Biochemist: The target is low molecular weight phosphotyrosine protein phosphatase 2 (primo-2) from Drosophila melanogaster.

Target sequence: MGKRSQKSSVLMVCVGNLCRSPIAEAVMRDLVARAGLQGEWHVESAGIEDWHSGHQPDERALNVLARHNIEYNGKARVLAPEDFLEFDYIFAMDLSNLAALRRMAPKGTTAKLLILGNFGLKPDERIIEDPYYDIGEASFEEIYRQCSIACRNFLKQARLKQIM

Starting nanobody, numbered sequentially along its chain: EVQLVESGGGLVQPGGSLTLSCAASGSTFSIWALAWYRQAPGKKRELVAGITYGGKTRYMDSVKGRFTISRDNAKNSVYLQMNSLRAEDTAVYYCAAHTWSEPSGRTDYWGQGTLVTVSS

In silico complex, binder last:
Amino acid sequence: MGKRSQKSSVLMVCVGNLCRSPIAEAVMRDLVARAGLQGEWHVESAGIEDWHSGHQPDERALNVLARHNIEYNGKARVLAPEDFLEFDYIFAMDLSNLAALRRMAPKGTTAKLLILGNFGLKPDERIIEDPYYDIGEASFEEIYRQCSIACRNFLKQARLKQIM
Amino acid sequence: EVQLVESGGGLVQPGGSLTLSCAASGSTFSIWALAWYRQAPGKKRELVAGITYGGKTRYMDSVKGRFTISRDNAKNSVYLQMNSLRAEDTAVYYCAAHTWSEPSGRTDYWGQGTLVTVSS
């Protein structure tokens, strides 16, 4: 058994695990905590590429989370084959991330590979864009907004057993 | 520290071409990505194109198919080939180095800029 027997598990994935997926992880964990569901949900994040393993997130991501009263202490890690067997849900931020997840998924993968933004966001907002080259924090604040809507919608749907 | 020196800007007619060059020097071992940004009068500085150490590229939509970014890692240099230039491409173009180091994390360095004017 590679999965946690008593918790639903979510892995947030972007390329480097520095900008988008730490925000998504932190938002989801905060929502779980506010709903009193810490005993029922496990949340992590990971990167498709190992370039930044061990690094703290982009300071802009940490600053946006801090402005929303969310502390984040995670470090970047690379996605491992075991994650596809151990997590119930693996969320891509964009279509390139999803394509990479599908290529990396080993035979026997049990995780659902999904686009995070498909949960509750309007069609033109469903891609959570890579902010790496953006100047300033505006795009990180937008990512926070997108993640907040998507994680809230996902959690509601998961609790009603509406996710396929 | 990283120092960046741009060259290749100038005046060009619509439909013309220019090549921008940027040489990085100093503590270049920590450069993760090199990029070109531009700033037109009264507008915010925006990404034009970026390239990672491994060669992965990104372009703003309005330049895709017309501009090509490339890098020479041995020379710590980045190039922007600009073809089919339009009046709206007129801007100061800035070279940027996005670096990562322990314990500081991400640090960005900027060149002084080179002016590109596209005019009849």

Structural biologist: The structures and effects on binding are computed rather than measured, and may be mistaken.

Biochemist: What happens with A35Y, H98F, W100Y and R106Y in the binder?

Structural biologist: That design is far less likely to bind, by the model, so the starting sequence remains our template. Originally, binder A35 and H98 rest against target Y133, W100 meets target L18 and H55, and R106 forms a salt bridge with target D58. Afterward, no reliable pose emerges. Crowding at 35 or losing the salt bridge could be responsible, but the edits cannot be separated.

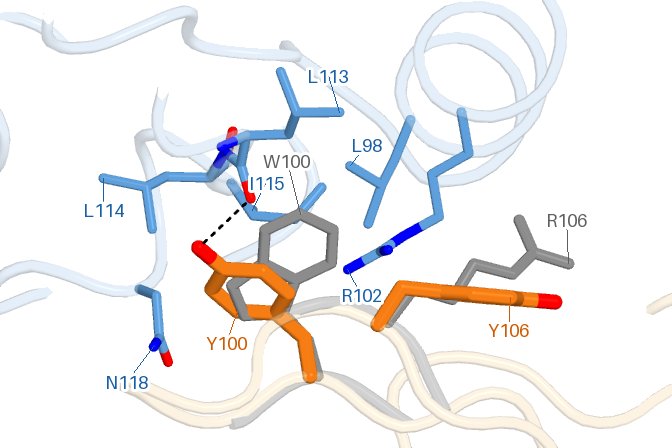
W100Y and R106Y, with old side chains gray, new ones orange, and target residues including L98, R102 and L113 blue. Dashes in these pictures mark polar contacts in a single prediction; the description keeps to bonds found in a majority of the models.

Biochemist: How about W32M with I51Y?

Structural biologist: It is expected to be a much weaker binder. In the template, W32 lies against target W51 and Y132, and the backbone of I51 hydrogen-bonds to target Y133. The edited binder cannot be placed with confidence. Methionine may be a poor substitute for a flat ring, or tyrosine too bulky at 51.

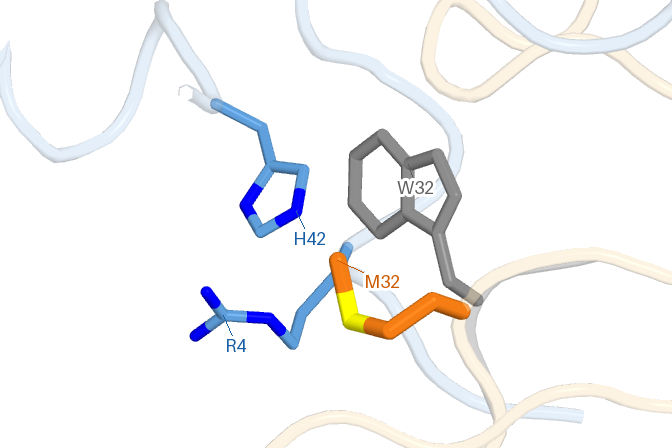
W32M, shown with target R4 and H42.

Biochemist: And W32Y, K56R, D61K and T107E together?

Structural biologist: This design is more likely to bind, by the model, and becomes the template. Binder Y32 preserves the packing against target W51 and Y132, adds target H52, and hydrogen-bonds to target E49. Binder R56 forms a salt bridge with that same glutamate, where lysine had no lasting contact. Positions 61 and 107 engage nothing before or after, so the gain plausibly comes from the contacts around E49, though no edit is isolated.

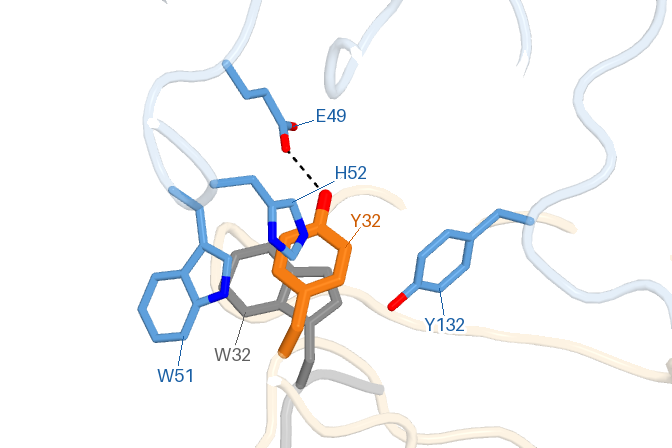
W32Y among target E49, W51, H52 and Y132.

Biochemist: What do A97T and E107T do?

Structural biologist: Predicted binding is about the same, so the template stays. Neither position holds the target in either version. Elsewhere, binder S30, Y32 and A33 gain packing, while R58 loses a salt bridge to target D130 and W100 a hydrogen bond to target H55. Those shifts may cancel.

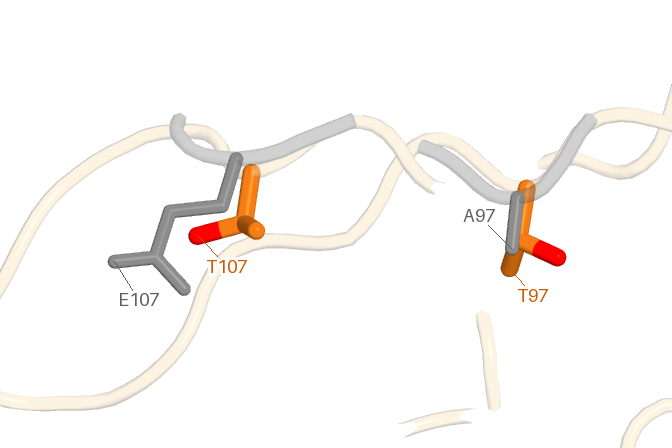
A97T and E107T, with no target residue near enough to draw.

Biochemist: What about F29V alone?

Structural biologist: The model finds it about as likely to bind, and it is not kept. Phenylalanine only grazes target W51, and valine makes no lasting contact, which suggests this ring contributes little. Binder Y32 also loses its hydrogen bond to target E49, without evident cost.

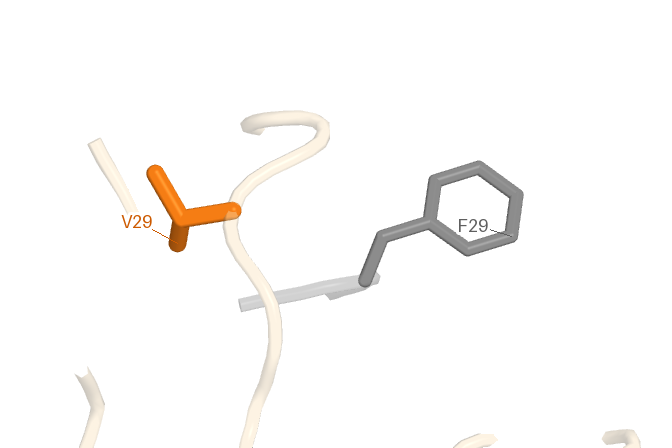
F29V, with no target residue in range.

Biochemist: Suppose the edits are Y53M and R106H?

Structural biologist: Then a far weaker binder is expected. Template Y53 sits against target W51, while R106 pairs with target D58 and hydrogen-bonds to the backbone of target Y132. The new pose is too uncertain to read. Histidine is shorter than arginine and mostly neutral, so it probably cannot do both jobs, although losing the ring at 53 may also matter.

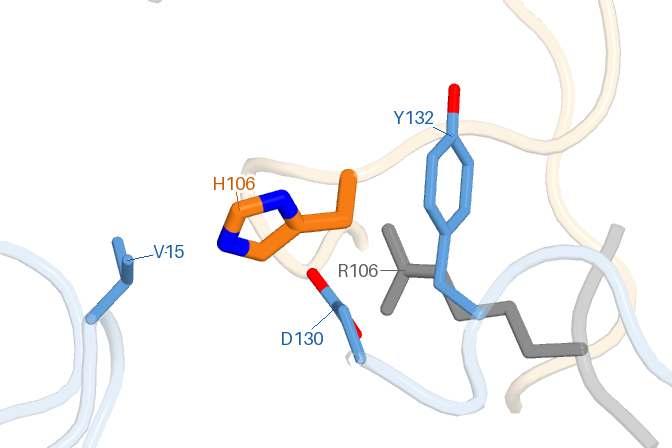
R106H, shown with target V15, D130 and Y132.

Biochemist: How does E107T fare by itself?

Structural biologist: It is expected to be a stronger binder, and this return to the starting threonine is carried forward. Neither side chain makes steady contact with the target, so contacts explain neither the gain nor its absence alongside A97T.

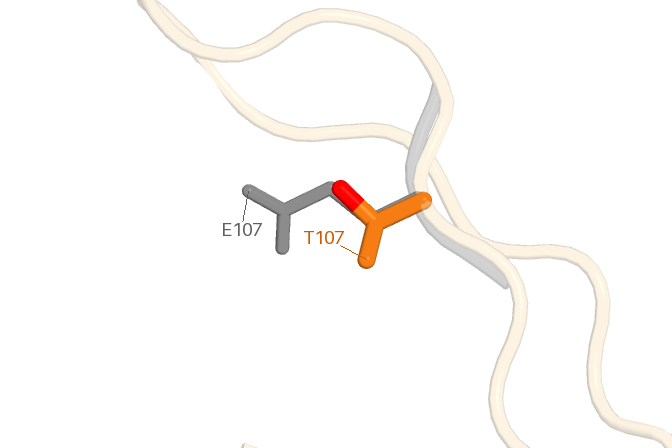
E107T, with no target residue close enough to show.

Biochemist: What comes of K61D with S101T?

Structural biologist: The modelled likelihood of binding hardly moves, and the template is unchanged. Both positions lack a steady partner before and after. Binder Y32 trades its hydrogen bond to target E49 for one to target W51, and binder W100 picks up target H52, with no apparent net benefit.

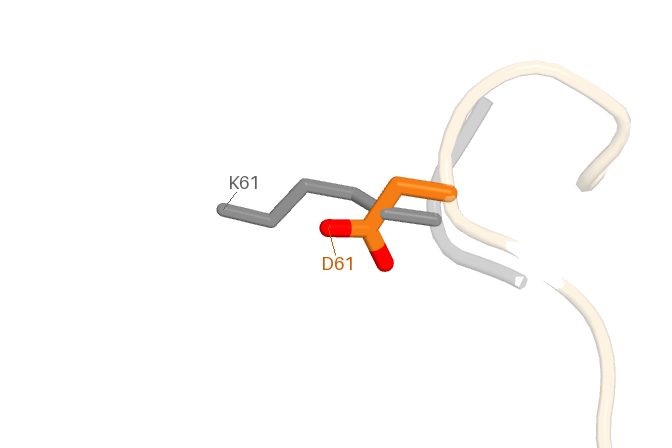
K61D, with no target residue nearby.

Biochemist: And S30R?

Structural biologist: It is expected to bind about equally well, so serine stays. Arginine turns a glancing touch on target W51 into real packing, but binder W100 loses contact with that same ring, perhaps offsetting the gain.

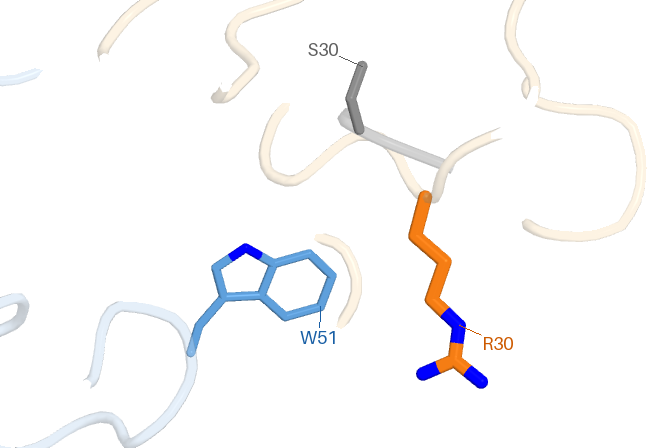
S30R beside target W51.

Biochemist: What if F29V and S101T are combined?

Structural biologist: Binding is about as likely as before, by the model, and neither edit is adopted. Here valine brushes target W51 just as phenylalanine does, and position 101 still has no steady partner. Binder W100 shifts from target W51 to H52, and binder W110 loses target I135. Both edited positions seem tolerant of these substitutions.

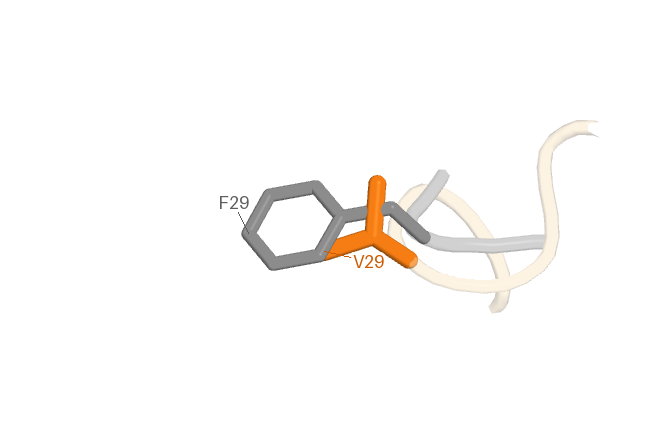
F29V, with no target residue within drawing distance.

Biochemist: How does R58K compare?

Structural biologist: Expected binding strength is similar, so the template keeps arginine. Lysine retains the hydrogen bond to the backbone of target D130 and the packing against target Y133, giving up only the packing on D130. Either long, positively charged donor apparently serves.

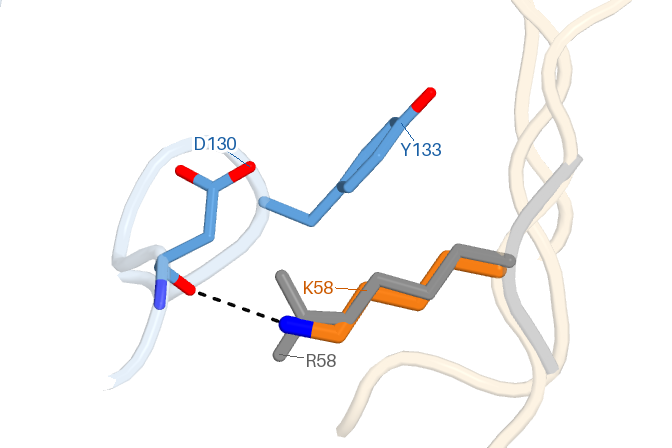
R58K with target D130 and Y133.

Biochemist: What about I31F and I51V?

Structural biologist: The pair is slightly more likely to bind, by the model, and both edits enter the template. Position 31 skims target W51 either way. Binder I51 only brushes target Y133 in the outgoing template, whereas V51 makes the backbone hydrogen bond seen in the starting design. A smaller side chain might let the backbone settle, but neither edit can be credited alone.

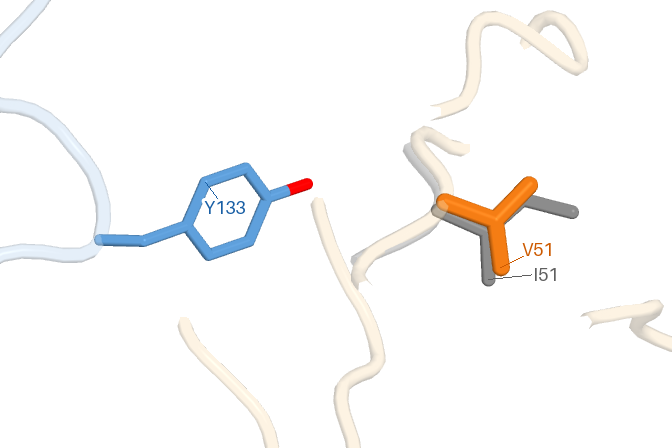
I51V next to target Y133.

Biochemist: What follows from Y32W, A35M and Y53F?

Structural biologist: A much weaker binder is predicted, with no dependable pose. In the template, Y32 hydrogen-bonds to target E49, A35 fits against target Y133, and Y53 lightly touches target W51. Tryptophan at 32 is compatible with the starting interface, so crowding by methionine at 35 is a reasonable suspect, though the lost hydroxyls could contribute.

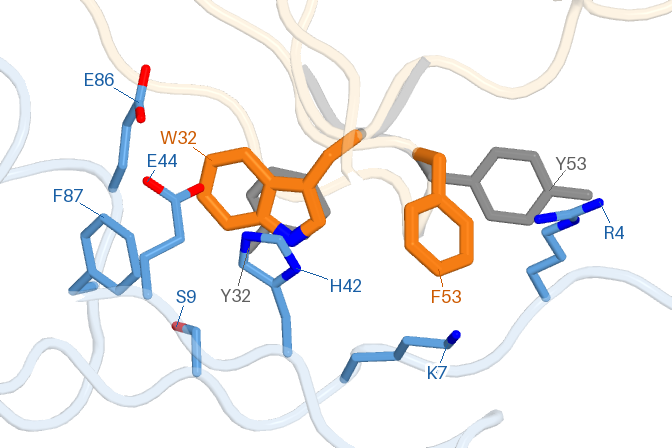
Y32W and Y53F, with target residues including R4, H42, E44 and F87.

Biochemist: And G50V with H98T?

Structural biologist: By the model, this design is far less likely to bind. Template G50 just reaches target Y133, and H98 lies against both that ring and target Y132. No trustworthy placement survives the edits. Valine may intrude where glycine leaves room, and threonine may be too short to replace histidine's ring.

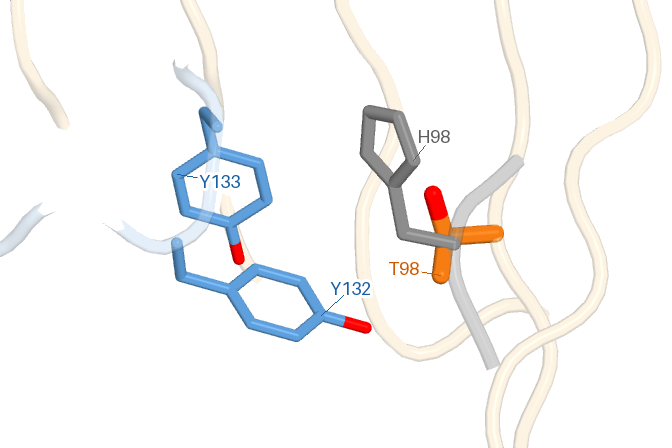
H98T with target Y132 and Y133.

Biochemist: Which design is best overall?

Structural biologist: The one carrying I31F, W32Y, I51V, K56R and D61K. It is expected to be a far stronger binder than the start, and its interface is confidently predicted.

Final sequence: EVQLVESGGGLVQPGGSLTLSCAASGSTFSFYALAWYRQAPGKKRELVAGVTYGGRTRYMKSVKGRFTISRDNAKNSVYLQMNSLRAEDTAVYYCAAHTWSEPSGRTDYWGQGTLVTVSS

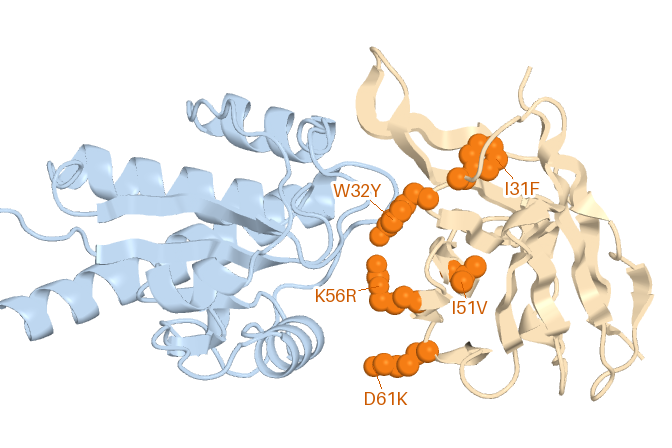
The final complex, with the target pale blue, the binder pale orange, and side chains that differ from the start as orange spheres.

Biochemist: So what does this target want from a binder?

Structural biologist: The predictions favor a close fit around the target loop bearing Y132, Y133 and I135. Small binder residues A33, A35 and G50 appear to leave room for Y133, with L47 and H98 alongside and the backbone of V51 hydrogen-bonding to it. Framework Y37, R45 and W110 cover target I135, while binder Y37, R106 and an arginine or lysine at 58 hydrogen-bond to the loop's backbone.

Around that core, they favor tyrosine at 32 against the target's aromatic rings and E49, arginines at 56 and 106 for target E49 and D58, and threonine over glutamate at 107. They disfavor designs that add bulk at 35, 50 or 51, remove the rings at 32 or 53, or replace H98, W100 or R106, though each of those warnings rests on edits made in combination.